Mutational analysis of a nanobody designed against YbeY

The target was endoribonuclease YbeY from the Parcubacteria group, or possibly one domain of it. The site spanned several helices, a short stretch of strand and the adjoining loops, and it was approached with a 118-residue nanobody. All structures and binding effects described here are computational predictions, and none was measured.

Target sequence: MIGVNNFTRSKVNSVEMKRQILKILKILKITKYHYLDVVFVTPKKISELHKKYLDKSGPTTVISVESGKSFRVGNSSGLGEIYLCPAEIKKSGLPNEYFLIHAILHLVGFDHKTEKQASKMLAKEKEICANIGI

Starting nanobody: QVQLQESGGGLVQAGGSLRLSCAASGTLIGIYGTGWYRQAPGKERELVAGIDIFGRTTYADSVKSRFTISRDNAKNTVYLQMNSLKPEDTAVYYCAAIIYKDGFEYYWGQGTQVTVSS

In silico complex, binder last:
């Protein structure tokens, strides 16, 4: 189950985004049914989440929350939640889809704390971007 | 931590050109994009141009077709070629690296002044 909810004034094509998420999960070989919620939020809301989950002040572009730390009841078997802030993403000069791909990769276990991890994650990001045409 | 050093600012007449450089050193792990931002007195800092790890570029509408962002990976340097400069381009220009750690964070250079006289 893929949820896309927009609590901002920015335009979001939720049908296309769900389609893109399904393509990404297929590339990642996610074969079991999973819950994933993508929520577009304001700078104020993502700042609250930034402090809550990361103990940091101010807005950010994206926050991913693994299953078990979700605000949603009954999401115990899902991938988790992704919070995107369109206003902050616009300031970055990077496309929304990139932040979405990056967050999904983190939820499925990729990381970039070491050079080996970063290299693997970058390669997967490039593969996904090429396959979905961004 | 990544360290960013801007250079190439200065005084130029309207219609002129400048090339800004942003040299990156230190730890480069986790850099997902580099951008040029500017801040005029009394205004918010705004994105001018960005380039991501795949080489894709983004431009503010106000500078599109006049400014070009590029990257030299061998030198870990990002450039901003600014042509057809206008007085309204006057600002402090900052380079920023976009880094993913526990969220996307910005690491800023110290800035370089660009002044366009009429």
């Amino acid at each position: 189950m893929i949820g896309v909810n927009n609590f901002t004034r920015s335009k979001v094509n939720s049908v296309e985004m769900k389609r893109q998420i399904l393509k990404i999960l297929k590339i990642l070989k996610i074969t079991k049914y999973h819950y994933l919620d993508v929520v577009f939020v304001t700078p104020k809301k993502i700042s609250e989440l930034h402090k809550k989950y990361l103990d940091k002040s101010g807005p950010t572009t994206v926050i991913s929350v693994e299953s078990g730390k979700s605000f949603r009841v009954g999401n115990s078997s899902g991938l988790g939640e992704i919070y995107l802030c369109p206003a902050e993403i616009k300031k970055s000069g990077l496309p929304n889809e990139y932040f979405l791909i990056h967050a999904i990769l983190h939820l499925v276990g990729f990381d970039h704390k070491t050079e080996k991890q970063a290299s693997k994650m970058l390669a997967k990001e490039k593969e996904i971007c090429a396959n979905i045409g961004i | 931590q990544v360290q960013l050093q801007e250079s190439g600012g200065g005084l130029v007449q309207a219609g002129g050109s400048l090339r800004l450089s942003c040299a990156a050193s230190g730890t480069l792990i986790g850099i997902y994009g580099t951008g040029w931002y500017r801040q005029a007195p009394g205004k918010e800092r705004e994105l001018v141009a960005g380039i991501d790890i795949f080489g894709r570029t983004t431009y503010a509408d106000s500078v599109k077709s006049r400014f070009t962002i590029s990257r030299d990976n061998a030198k870990n340097t990002v450039y901003l070629q600014m042509n057809s400069l206008k007085p309204e381009d006057t600002a402090v220009y900052y380079c920023a690296a976009i880094i993913y750690k526990d969220g996307f964070e910005y690491y800023w250079g110290q800035g370089t002044q660009v002044t366009v006289s009429s």

Residues are numbered sequentially along each chain, without an antibody numbering scheme. Initially, the nanobody's CDR1 lay against target helix residues including Glu115 and Glu125, CDR2 covered Tyr98 and Lys126, and CDR3 reached Phe99, His102 and His112. Each mutant was built on, and compared with, the best design so far.

The first mutant, K101R/G103S, altered CDR3, where Lys101 grazed target His112 and Gly103 had no steady contact. Against the target, the pair made for a far better predicted binder and was retained. Arg101 only brushed target Lys56, whereas Ser103 hydrogen-bonded to His50 and packed against Thr60. The added hydroxyl may have anchored the loop, although neither mutation was tested alone.

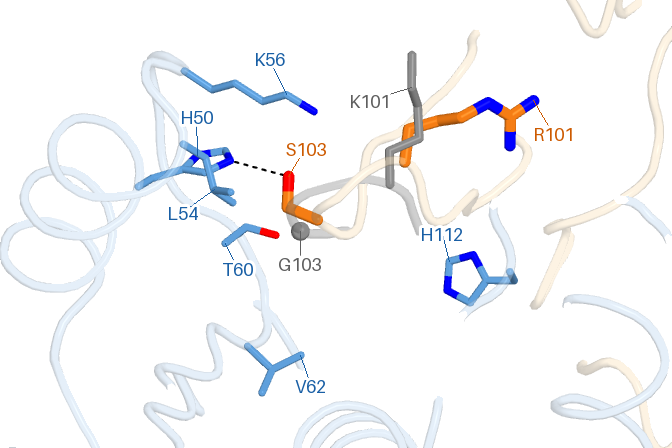
K101R/G103S near target His50, Lys56, Thr60 and His112, with old side chains in gray, new ones in orange and target residues in blue. Throughout, dashed lines are the polar contacts of just the one model drawn; the discussion ignores those that don't recur across predictions.

F104S replaced a CDR3 ring that rested on target Val62, Tyr98, Phe99 and His102. With serine swapped in, the nanobody ended up a weaker binder in the model. Ser104 kept a backbone hydrogen bond to target Thr60 and added a bond to Thr61, which apparently did not repay the lost packing in this background.

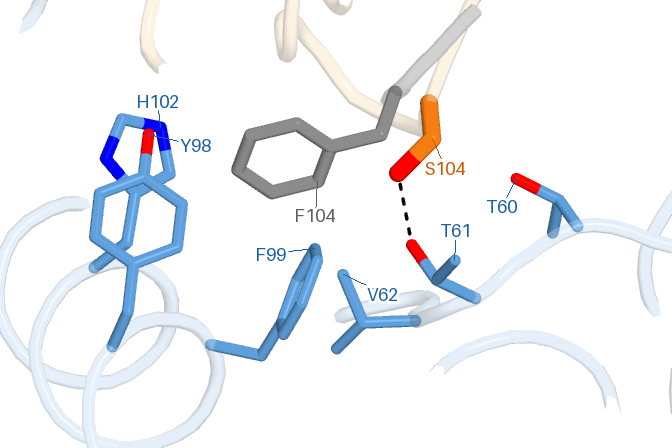
F104S beside target Thr60, Thr61, Val62 and Phe99.

I53F/Y100L changed Ile53 in CDR2, which touched target Tyr98 and Leu122, and Tyr100 in CDR3, which touched His102, His106 and His112. This variant was predicted to bind more strongly and became the best design so far. Phe53 extended to target Lys126, and Leu100 settled on Phe99 and His102. Binder Tyr32 and Asp52 also gained hydrogen bonds to target His102 and Tyr98, respectively, so the benefit may have come from a broader readjustment.

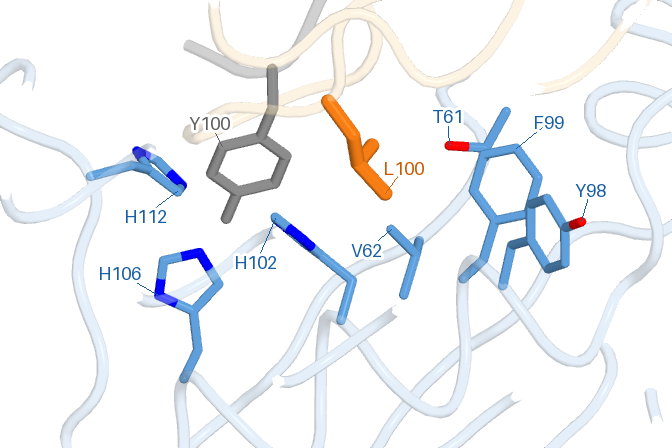
Y100L among target Phe99, His102, His106 and His112.

R56M/L100T removed the hydrogen bond from Arg56 in CDR2 to the backbone of target Ile134, and shortened the leucine lying on Phe99 and His102. The computed affinity trailed that of the best design so far. Met56 found no lasting contact, while Thr100 touched target His102 and His112 but left Phe99. Either loss could have contributed.

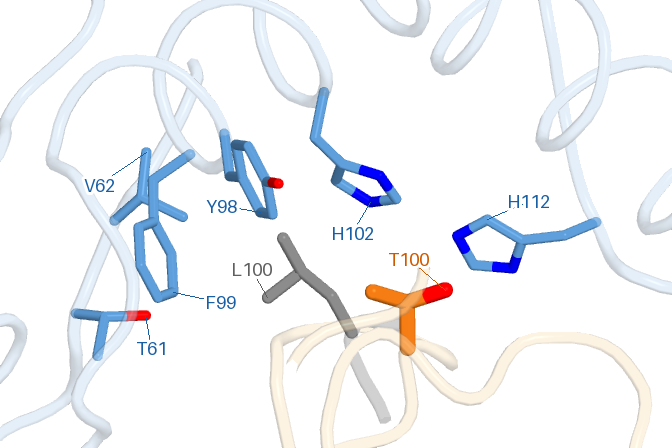
L100T near target Phe99, His102 and His112.

F53H exchanged the ring lying on target Tyr98, Leu122 and Lys126 for a smaller, polar one. It made for a far worse predicted binder. His53 hydrogen-bonded to target Lys126 but lost Tyr98, suggesting that nonpolar coverage mattered more here than an extra bond.

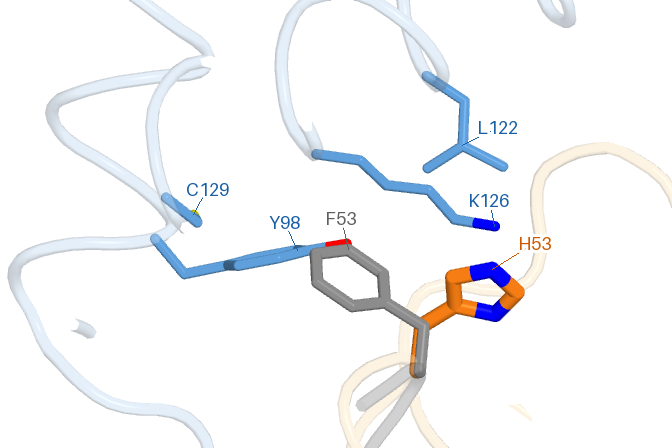
F53H facing target Tyr98, Leu122 and Lys126.

I29L/Y106W altered Ile29 in CDR1, which touched target Glu115 and Ala118, and Tyr106 in CDR3, which hydrogen-bonded to the backbone of Lys91 and Ser92. The nanobody ended up far weaker in the prediction. Leu29 shifted to target Ala118 and Ser119, and Trp106 packed on Lys91 and Ser92 without either bond. Loss of the tyrosine hydroxyl was a plausible cause, though it was not isolated.

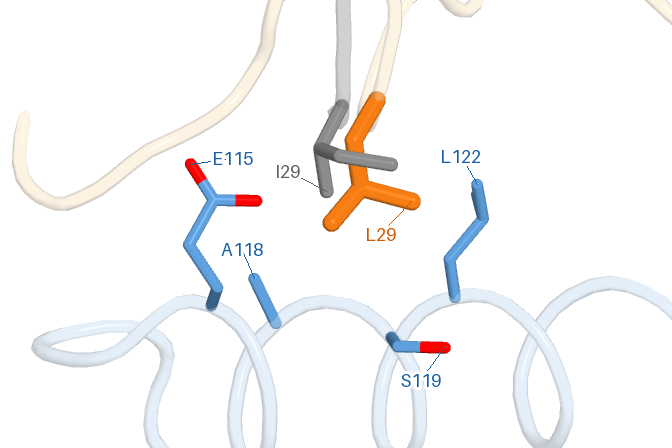
I29L near target Glu115, Ala118 and Ser119.

G30Q/F54G changed Gly30 in CDR1, which scarcely reached target Leu122, and Phe54 in CDR2, which covered Lys126 and Cys129. This variant seemed, by computation, to bind less strongly. Gln30 touched target Ala118, which binder Ile29 relinquished, and Gly54 made no steady contact. Uncovering the helix probably contributed to the decline.

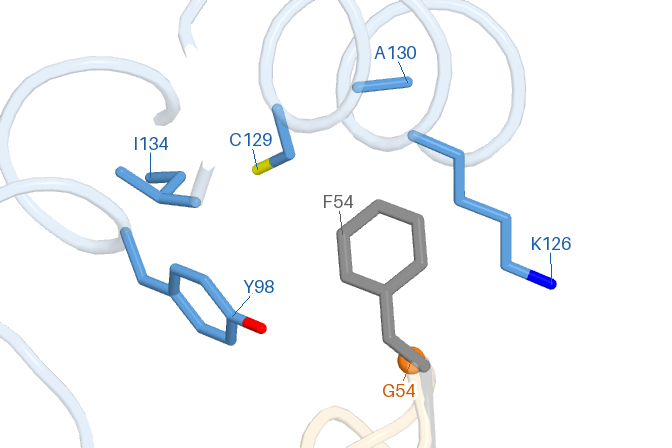
F54G opposite target Lys126 and Cys129.

R56A/T58I replaced two CDR2 residues that hydrogen-bonded to the target backbone, Arg56 at Ile134 and Thr58 at Gly93. Predicted affinity fell far below that of the best design so far. Ala56 lost contact, and Ile58 merely rested on target Gly93. Neither side chain can hydrogen-bond, which likely left these backbone groups without partners.

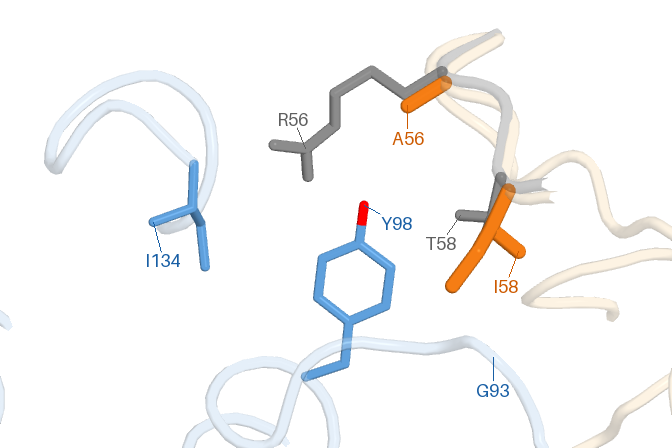
R56A/T58I near target Gly93 and Ile134.

I98A trimmed a CDR3 residue that packed against target Ser92 and Leu94. The change made for a worse binder in the model. Ala98 only grazed Leu94, its methyl group presumably being too short to fill the space.

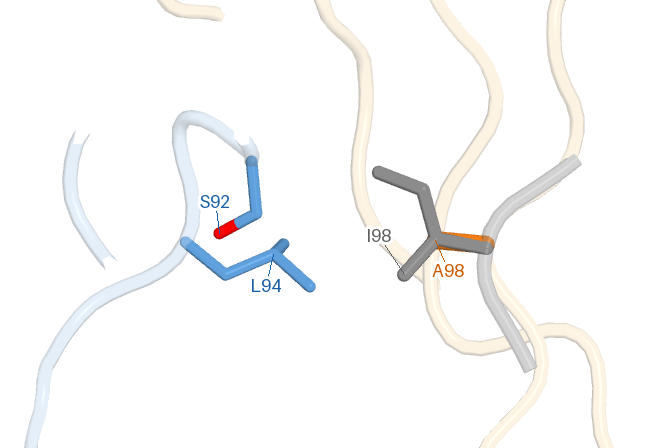
I98A beside target Ser92 and Leu94.

Y32E/F54I altered Tyr32 in CDR1, which hydrogen-bonded to target His102 and Glu125 and packed on Leu122, together with the ring covering Lys126 and Cys129. With both swapped in, predicted binding was far weaker. Glu32 bonded to target Tyr98 but sat near Glu125, where repulsion was likely, and Ile54 kept only Lys126. Binder Asp52 also lost its hold on Tyr98.

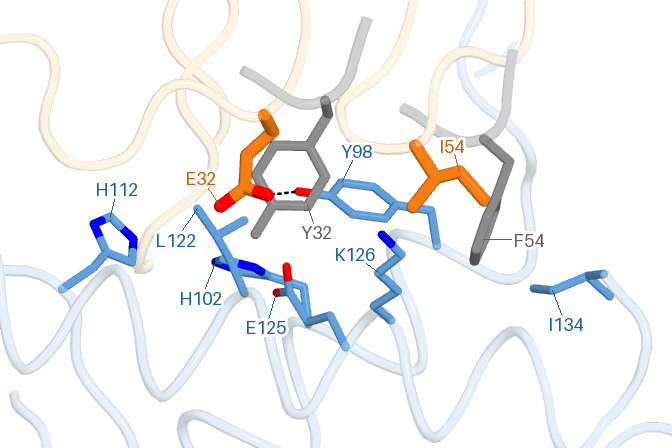
Y32E/F54I near target Tyr98, His102, Glu125 and Lys126.

R56A alone removed the side chain bonded to the backbone of target Ile134. It was predicted to bind less strongly. Ala56 again had no steady contact, and binder Ile98 slipped off target Leu94. The result supported a role for the arginine, and the larger drop with R56A/T58I implied an additional cost from Ile58.

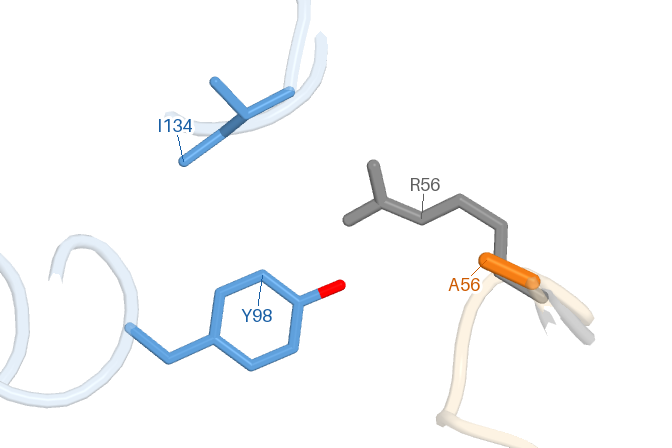
R56A near target Tyr98 and Ile134.

L100H/F104P changed the leucine on target Phe99 and His102 and the phenylalanine that now lay on Thr61, Ser92 and Phe99. The modelled affinity trailed that of the best design so far. His100 kept the same partners, and Pro104 touched target Thr61, Val62 and Phe99, so the contacts offered no clear explanation.

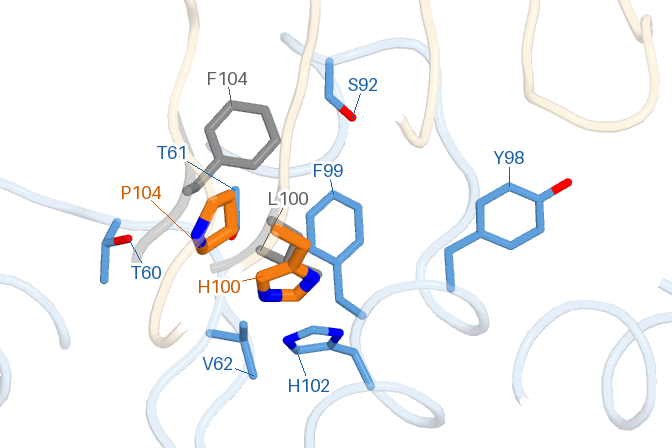
L100H/F104P among target Thr61, Val62, Phe99 and His102.

Y32R put a positive charge in place of the tyrosine bonded to target His102 and Glu125. Against the target, it made for a far worse predicted binder. Arg32 formed a salt bridge with Glu125 and bonded to Tyr98, but lost His102. Since both charges fared poorly here, the position probably depended on tyrosine's shape and its bridging hydroxyl.

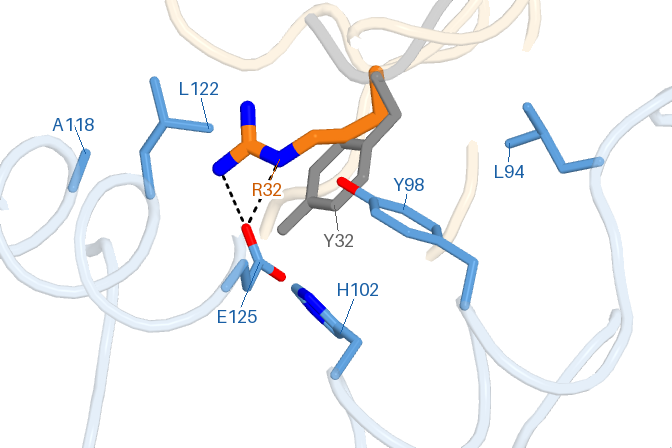
Y32R among target Tyr98, His102, Leu122 and Glu125.

D52Y/F104Y replaced Asp52 in CDR2, which bonded to target Tyr98, and added a hydroxyl to the ring on Thr61, Ser92 and Phe99. The nanobody ended up far weaker in the model. Tyr104 kept its packing and made a backbone bond to target Thr60, but Tyr52 turned toward Ser92, Gly93 and Leu94. Binder Arg56 and Thr58 both lost their hydrogen bonds, suggesting that the added bulk displaced CDR2.

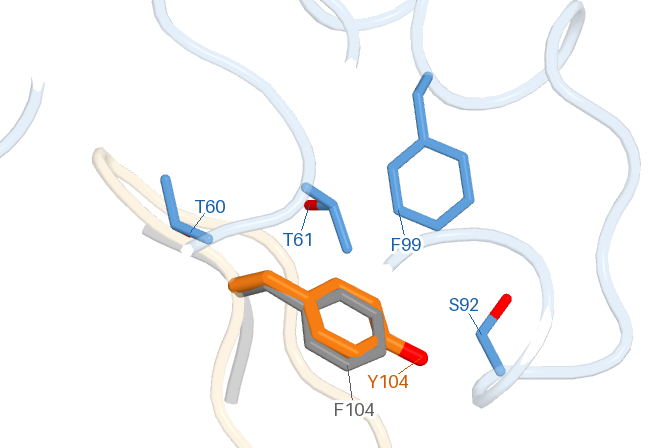
F104Y beside target Thr60, Thr61, Ser92 and Phe99.

D52M exchanged the same aspartate, bonded to target Tyr98, for a nonpolar chain. This variant was computed to bind far less strongly. No reliable pose was obtained, so its contacts could not be read, but the result was consistent with a need for a small hydrogen-bond acceptor.

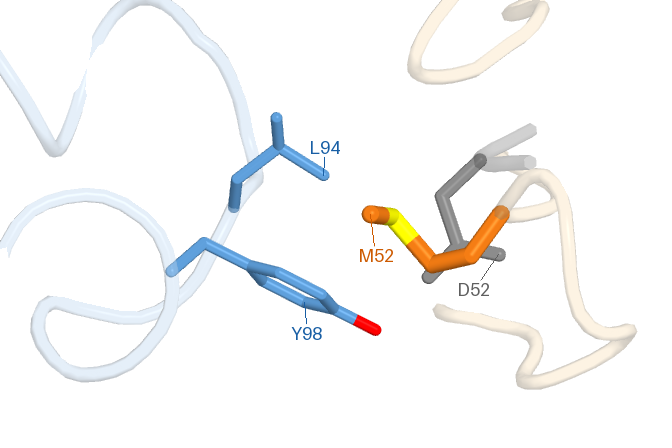
D52M near target Leu94 and Tyr98.

F104S was then made in the design carrying Phe53 and Leu100, where the ring touched target Thr61, Ser92 and Phe99. Its predicted affinity exceeded that of the best design so far, and it was retained. Ser104 formed several hydrogen bonds with target Thr60 and Thr61, and binder Ser103 regained its bond to His50. The reversal from the earlier F104S mutant may have arisen because Leu100 now covered target Phe99, making the ring dispensable.

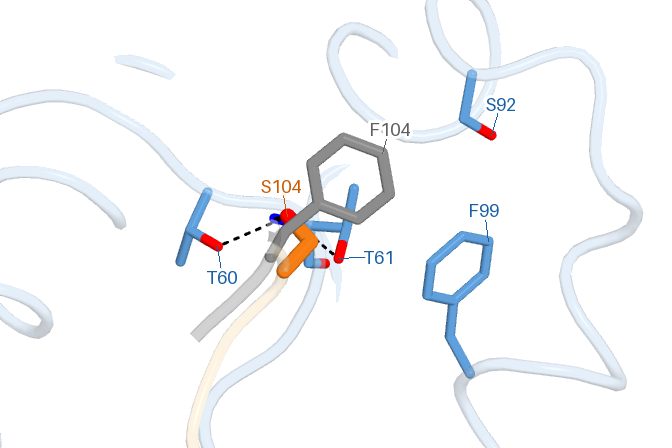
F104S beside target Thr60, Thr61, Ser92 and Phe99.

F54L/T58N changed the ring now lying on target Tyr98, Lys126 and Cys129 and the threonine bonded to Gly93. It made for an essentially unchanged predicted binder and was not adopted. Leu54 preserved all three contacts, while Asn58 only brushed Gly93. Unless the two effects cancelled, leucine sufficed and the Gly93 bond was expendable, so the earlier cost of Ile58 may have reflected its bulk or nonpolar character.

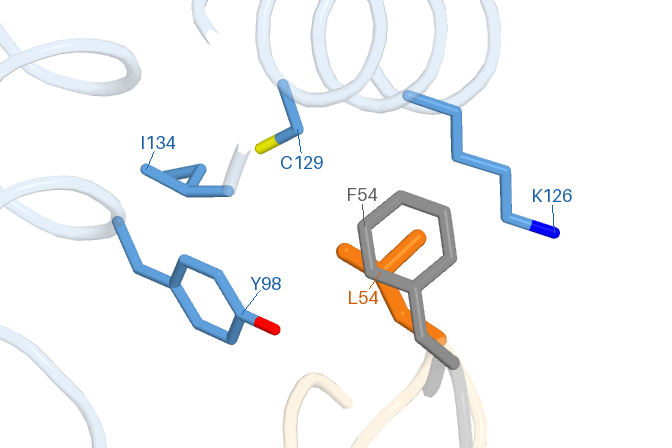
F54L against target Tyr98, Lys126 and Cys129.

The best design overall carried I53F/Y100L/K101R/G103S/F104S. It had a confidently modelled interface and was predicted to bind far better than the starting nanobody.

Final nanobody: QVQLQESGGGLVQAGGSLRLSCAASGTLIGIYGTGWYRQAPGKERELVAGIDFFGRTTYADSVKSRFTISRDNAKNTVYLQMNSLKPEDTAVYYCAAIILRDSSEYYWGQGTQVTVSS

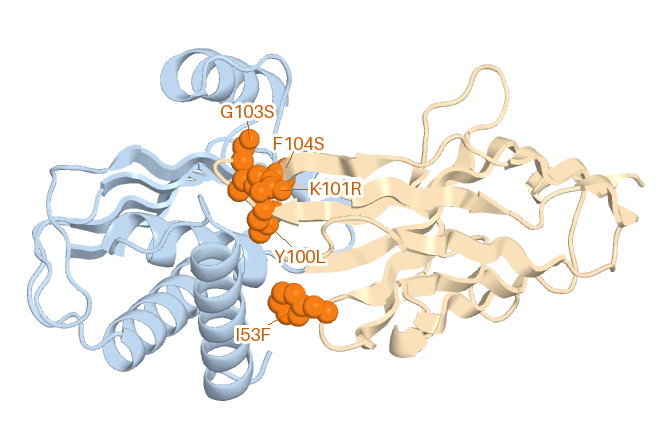
The final complex, with the target in pale blue, the nanobody in pale orange and the side chains that differ from the start as orange spheres.

Taken together, the predictions favored nonpolar coverage of the target's helices, supplied by binder Phe53 on Tyr98 and Leu122, phenylalanine or leucine at 54 on Lys126 and Cys129, and Leu100 on Phe99, with Ile98 covering the loop residue Leu94. They also favored well-placed hydrogen bonds from binder Tyr32 to target His102 and Glu125, Asp52 to Tyr98, Arg56 to Ile134 and, less certainly, Tyr106 to Ser92. Along target His50, Thr60 and Thr61, serines at binder positions 103 and 104 were preferred, the latter only once Phe53 and Leu100 were present. The predictions argued against a charge at binder position 32, a large side chain at 52, histidine at 53, isoleucine at 58, and truncation at 54, 56 or 98.